Student: One leucine stands out at this site, on a target loop in a surface otherwise crowded with arginines. The target is Tubby C 2 from Actinomycetes: MLEVKRAKLLGHQYEVTKDGQQLPELVLKRGRIEAEFSLDGTGYRVRRHRFSGVYELLAENDEVLASTDRVRRQWSLHAAGGDIQFRAASLTGREYSMLAPGGGTAGTIRREGMAGAGATADLPGLATEIQVFAVAAVLLSWRRKRTAAAARGAASG

The starting minibinder is: GEEDEDEDEEGLTEEQLAEAEGVASLLEVLREGTPEARLLAVHLAAAYREMVSPEANFSPKEAARRMKDGMKRAGIDIDYDALLAVFRFLAAQ

Modelled complex:
Amino acid sequence: MLEVKRAKLLGHQYEVTKDGQQLPELVLKRGRIEAEFSLDGTGYRVRRHRFSGVYELLAENDEVLASTDRVRRQWSLHAAGGDIQFRAASLTGREYSMLAPGGGTAGTIRREGMAGAGATADLPGLATEIQVFAVAAVLLSWRRKRTAAAARGAASG
Amino acid sequence: GEEDEDEDEEGLTEEQLAEAEGVASLLEVLREGTPEARLLAVHLAAAYREMVSPEANFSPKEAARRMKDGMKRAGIDIDYDALLAVFRFLAAQ
């Protein structure tokens, strides 16, 4: 089980724990690179494409290791091991189910606490960097929705 | 409604986006009603009062710093840049 939770109130740094073991933090950013993390000394970055809404997981040499569709009620994650399908599991948009190839639920990503506070994920069969990437894409998607709503209020007011 | 909100964000500076995110995150925390949310509300109101007070007239930076210090004394580590974004938004209203 992957647990990702905000380190400071309102902050952008997230503590990452997998199966009770602390991993290096996930940092959400603004700009061309929207997130970064490291595992076993290897750095990873997350980039978002403006028009398609695709997130990409980048190696240090900018090789694309994985990508997503636009994160909405149904979306896919594309990695070397194949495509992984996700579907919203609640009307509130707080949970995604990872779908098994034959149907049914193989895993979950769930919002923990208030928006932006974090998420937990049960994503069996995925490499750790893919699990962190999937959670980051979901957190960034939730952040984008909150920011867009607030920006519309500020722009009109 | 169902449209991608990215286009709305593209019309804003990075500073405006940071302000919007700070405000959105603050409101979400306040809605939770947790002990941390209550402390946040108390310190926010106190710092805001000093910012709008004709006598104190603290800048957004000073209000954010004072609120961060107050929250720290209450045992809560809160992000200064997020607070600054909130107070800059409030000052512009």

How do they meet?

Tutor: That leucine is target L9. Binder V29, I76 and I78 gather around it, while binder D77 and D79 hydrogen bond to it, backbone to backbone. Elsewhere, binder D6 and E9 in helix 1 form salt bridges with target R144, and E21 in helix 2 pairs with target R30. Every structure and binding outcome here is computed, and nothing is measured. Each variant is compared with the reference, the best design up to that point.

Student: What does E9L do in the binder?

Tutor: It is predicted to strengthen binding, and becomes the reference. The glutamate pairs with target R144 and touches T147. Leucine gives up that salt bridge but lies against R144, T147 and A148. An arginine has a hydrocarbon stem beneath its charged tip, so this stretch of target helix probably offers a nonpolar seat.

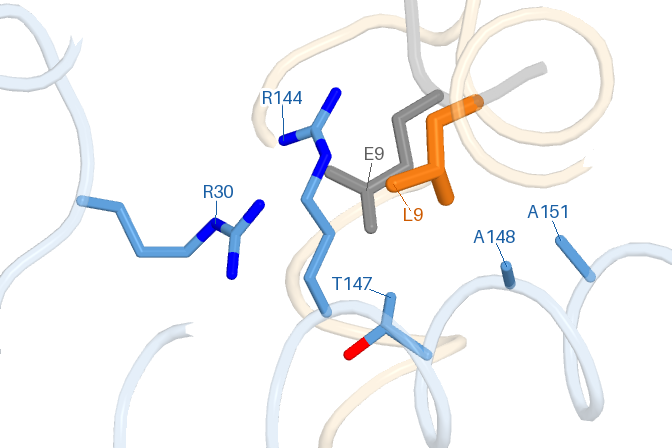
E9L near target R144, T147 and A148, with the old side chain gray, the new one orange and target residues blue. The close-ups each come from a single predicted structure, whose polar contacts are dashed; the text counts only contacts that most of the models share.

Student: How about E2Y/E21R/L40I/A82M?

Tutor: That set is predicted to destabilize the complex severely, and no reliable binding mode emerges. In the reference, binder E2 lies by target R70 and R72, A82 touches target L10, and E21 pairs with target R30 and R143. E21R brings a positive charge to those arginines, so repulsion is plausible, but the other mutations could contribute.

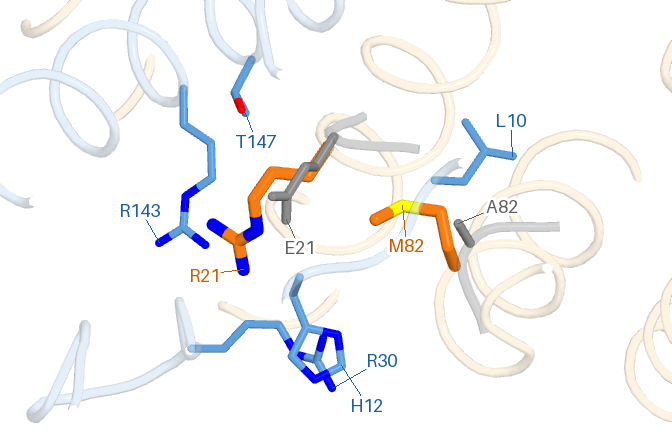
E21R and A82M with target L10, H12, R30 and R143.

Student: And D8A/L40N?

Tutor: It is expected to reduce affinity sharply, leaving the binder's placement uncertain. D8A removes a salt bridge to target R152. Binder L40, in helix 3, has no lasting target contact, but a polar asparagine there might disturb the binder's own fold. This pair cannot separate those explanations.

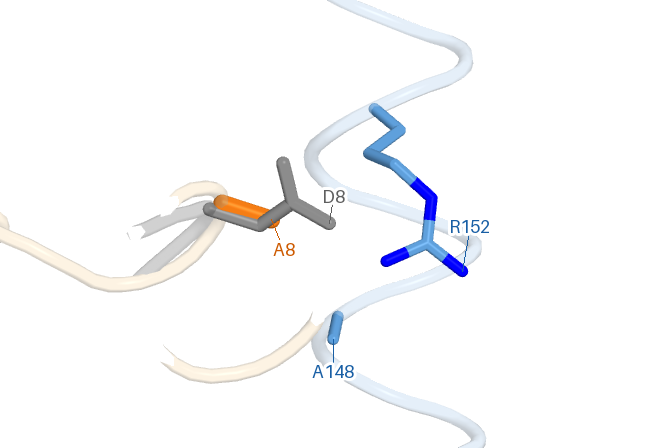
D8A beside target A148 and R152.

Student: What happens with L9E/L17Q/G33N/H43A?

Tutor: The variant is predicted to weaken binding greatly. The binder shifts, the restored E9 finds no stable partner, and binder E2 and E5 lose contacts with target R72, K145 and A148. Position 17 only grazes the target with either side chain, while 33 and 43 stay clear. Losing the leucine is the natural suspect, though it is not isolated here.

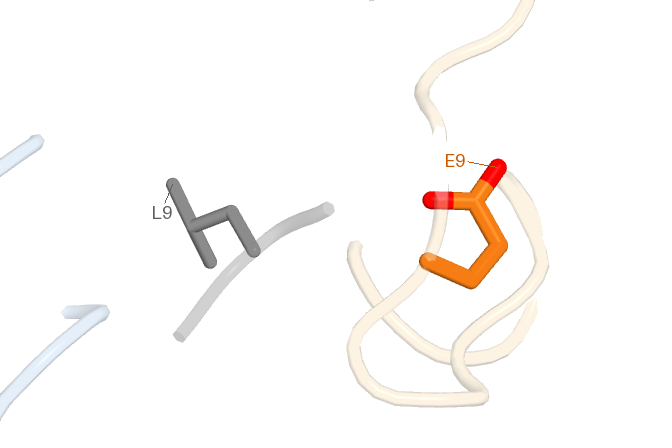
L9E with the old binder laid onto the new pose, and no target residue near enough to draw.

Student: What about E2S/E21R?

Tutor: This pair is predicted to impair binding badly, with no dependable docked structure. Serine removes an acid near target R70 and R72, and arginine again replaces the partner of target R30 and R143. The recurrence strengthens the case against E21R, but position 2 changes both times too.

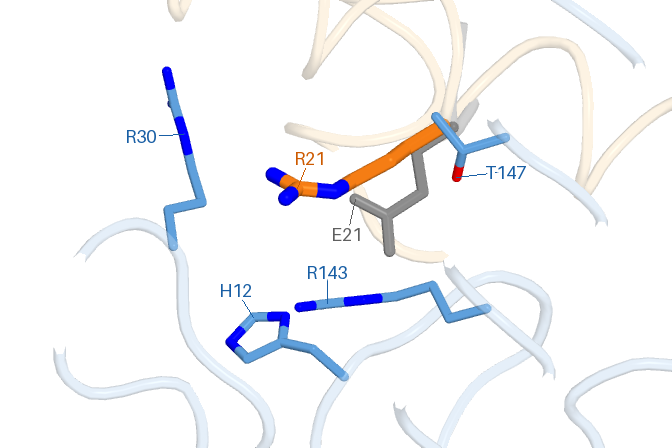
E21R among target H12, R30, R143 and T147.

Student: And E32R alone?

Tutor: It is expected to reduce affinity. Either side chain rests against target M114 from helix 2. Farther off, binder A20 loses target A151, and E21 trades target R143 for R146 and T147. Reversing a charge beside such a positive surface may unsettle the helix's placement.

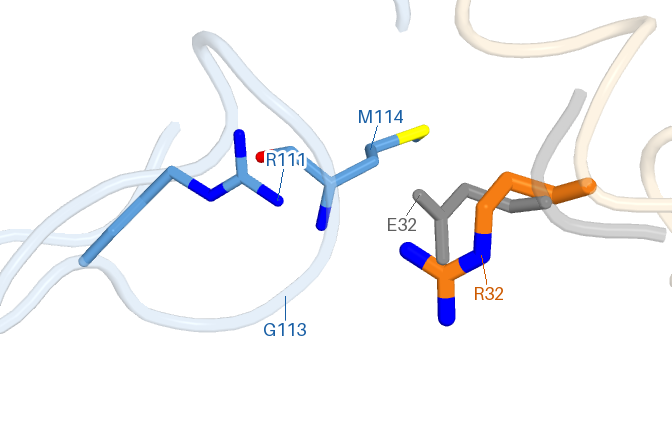
E32R near target R111, G113 and M114.

Student: Does E2D matter?

Tutor: Predicted binding is essentially unchanged, so the reference stays. Glutamate lies along target R70 and R72, whereas the shorter aspartate only brushes R72. Close contact here seems dispensable, at least while the negative charge remains.

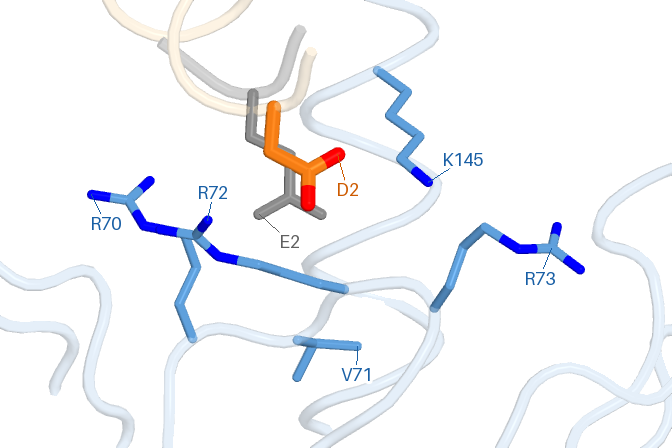
E2D beside target R70, R72 and K145.

Student: Where does D8W/L17W/A24Y/A82K lead?

Tutor: To a large predicted destabilization of the complex, without a trustworthy pose. Binder A24 and A82 sit against target R146 and L10, so larger residues may not fit. D8W also removes the acid paired with target R152, and L17W adds bulk near target R30. Crowding is a reasonable guess, with no single mutation to blame.

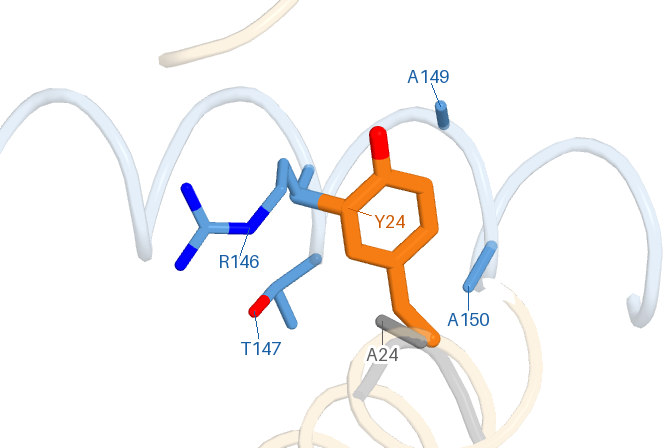
A24Y facing target R146, T147 and A150.

Student: What of D6N/I76V?

Tutor: Affinity is expected to stay about the same, and neither mutation is kept. Binder D6 forms salt bridges with target R48, R70 and R144, while asparagine manages just a hydrogen bond to R144. Valine still touches target L9, as isoleucine does. Even an impressive charge network can apparently be given up at little net cost.

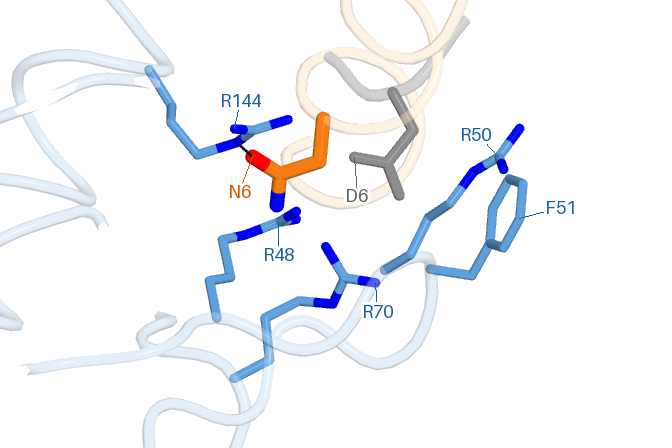
D6N near target R48, R70 and R144.

Student: How does E5Q/L17D/A18F/A20N fare?

Tutor: It is predicted to weaken binding drastically, and the pose is unresolved. In the reference, binder E5 touches target K145 and A148, A20 meets target A151, and L17 and A18 skim target R30. Aspartate and asparagine both favor helices less than the residues they replace, so helix 2 may suffer, but that is only an inference.

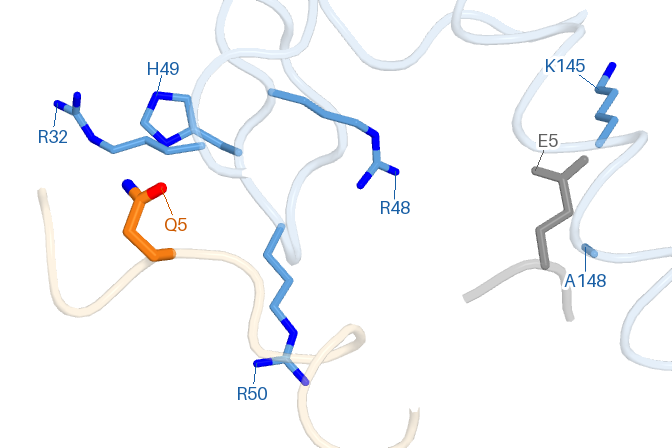
E5Q near target K145 and A148, with the variant laid onto the earlier design's pose.

Student: And E2D/D8A/A20V/S25L?

Tutor: This combination is predicted to improve binding and takes over as the reference. Where A20 meets only target A151, valine also reaches T147 and A150. Serine 25 hardly meets the target, but leucine settles against its R6 and L10. Binder D2 forms a salt bridge with target R72, and A8 stays against target A148 and R152 without the aspartate's salt bridge.

Since E2D alone is neutral, the added nonpolar contact from helix 2 is a likely explanation, though neither mutation there is isolated. D8A is tolerated in this setting, which shifts suspicion for the D8A/L40N result toward L40N.

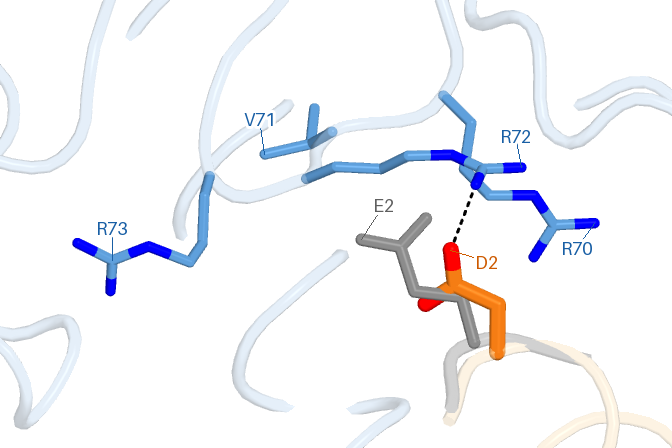
E2D with target R70, V71, R72 and R73.

Student: What does E5N do?

Tutor: It leaves predicted affinity roughly level and is not adopted. Asparagine keeps glutamate's contact with target A148, lets go of K145 and hydrogen bonds to R152. Meanwhile, binder E3 replaces D2 as the salt-bridge partner of target R72. These exchanges seem to cancel.

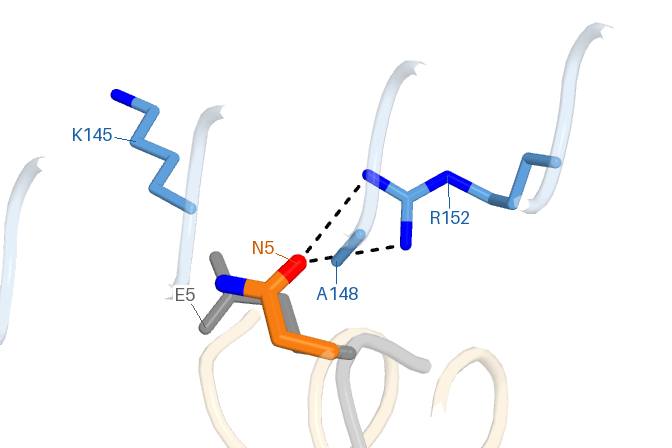
E5N beside target K145, A148 and R152.

Student: And D79S?

Tutor: No real change in binding is predicted, so the reference holds. Serine loses aspartate's contact with target G11 but preserves the backbone hydrogen bond to target L9. That bond uses no side-chain atoms, which probably explains the tolerance in this binder loop.

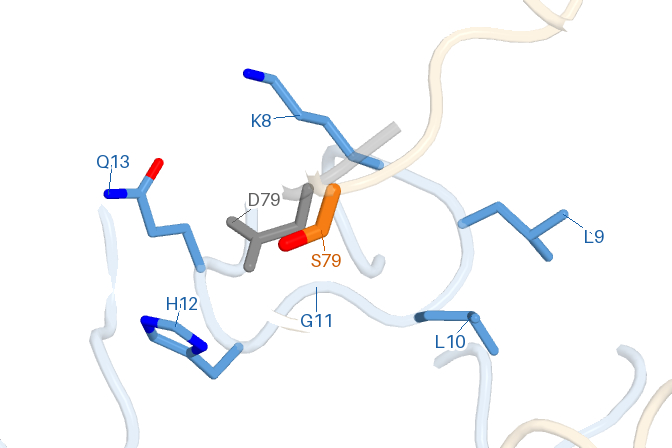
D79S along target K8, L9, L10 and G11.

Student: What comes of E5N/G22A?

Tutor: The pair is predicted to stabilize the complex, and both mutations enter the reference. N5 again touches target A148 and hydrogen bonds to R152. Binder D2 switches from target R72 to R48, and E3 pairs with target R70. Because E5N alone is neutral, G22A makes the difference, at least alongside it. Yet neither glycine nor alanine at 22 holds any target contact. Alanine favors helices far more than glycine, so it may steady helix 2.

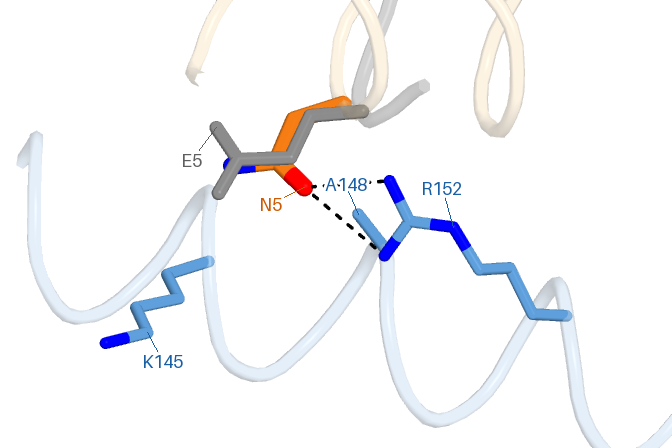
E5N with target K145, A148 and R152.

Student: How about D4F/E21Q/A24R/D79N?

Tutor: Expect a steep reduction in affinity, with no credible pose predicted. E21Q removes the charge paired with target R30, and A24R places an arginine against target R146. Both look unfavorable electrostatically. Binder D4 and D79 hydrogen bond through backbone, to target R152 and L9 respectively, so their replacement is less obviously harmful, though not cleared.

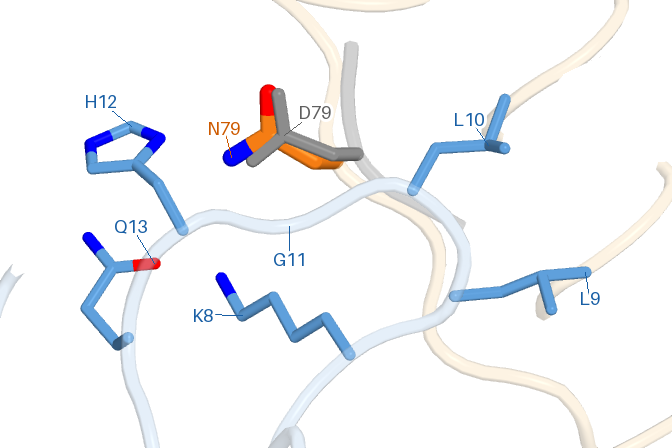
D79N next to target K8, L9, L10 and G11.

Student: And L9Y/E21H/A24M/E32Q?

Tutor: Here too the mutations are predicted to impair binding heavily, and the binder cannot be placed with confidence. Tyrosine may be too large for binder L9's seat on target R144, T147 and A148, and methionine may crowd target R146. E21H removes the acid facing target R30, while E32Q neutralizes the one beside M114. Their separate effects are unknown.

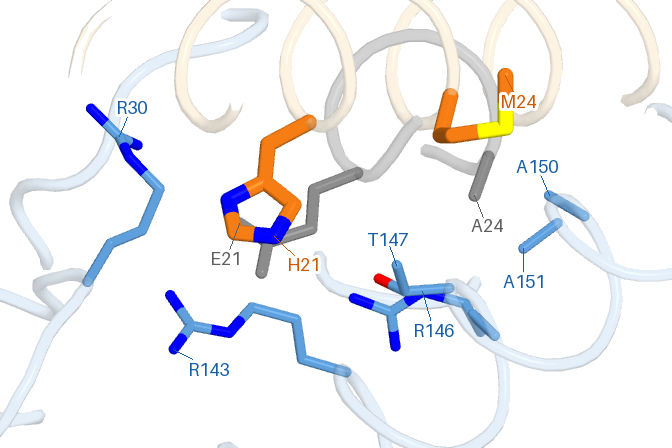
E21H and A24M near target R30, R143, R146 and T147.

Student: What about D4E/V20N/E28V/D79Y?

Tutor: It is predicted to weaken binding, so the reference stands. Binder Y79 keeps the backbone bond to target L9, adds contact with L10 and hydrogen bonds to H12. However, V28 cannot make glutamate's salt bridges to target R111 and R146. N20 hydrogen bonds to the backbone of target A151 but loses T147 and A150, and E4 merely grazes target R152. The losses presumably outweigh whatever tyrosine adds.

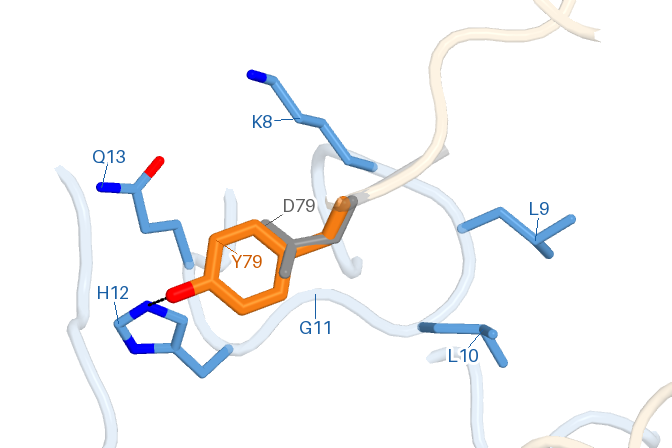
D79Y beside target L9, L10, G11 and H12.

Student: Which design is best overall?

Tutor: The one carrying E2D/E5N/D8A/E9L/A20V/G22A/S25L. It is expected to enhance affinity greatly over the start, and its modelled interface is confident. Its sequence is: GDEDNDEALEGLTEEQLAEVEAVALLLEVLREGTPEARLLAVHLAAAYREMVSPEANFSPKEAARRMKDGMKRAGIDIDYDALLAVFRFLAAQ

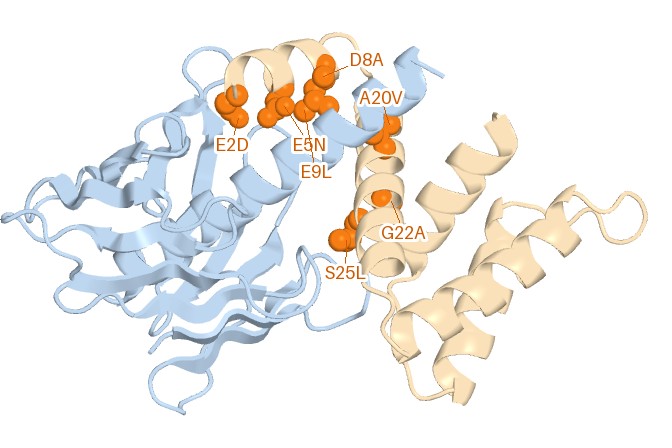
The final complex, with the target pale blue, the binder pale orange and side chains that differ from the start as orange spheres.

Student: So what does this target want from a binder?

Tutor: The predictions favor moderately sized nonpolar side chains, with acids nearby for the arginines. Leucine at binder position 9, against target R144, T147 and A148, has the clearest support. V20 on the same target helix and L25 by target L10 are favored as part of a group, and A22 probably helps by supporting helix 2. Binder V29, I76 and I78 surround target L9, with backbone bonds from positions 77 and 79 alongside.

Among the acids, the predictions favor keeping E21 for target R30 and E28 for R111 and R146, although neither is changed alone. Individual acids in helix 1 look more negotiable. What they disfavor is arginine at 32 and, judging only from combined mutations, arginine at 21, bulk at 24, and asparagine at 20 or 40.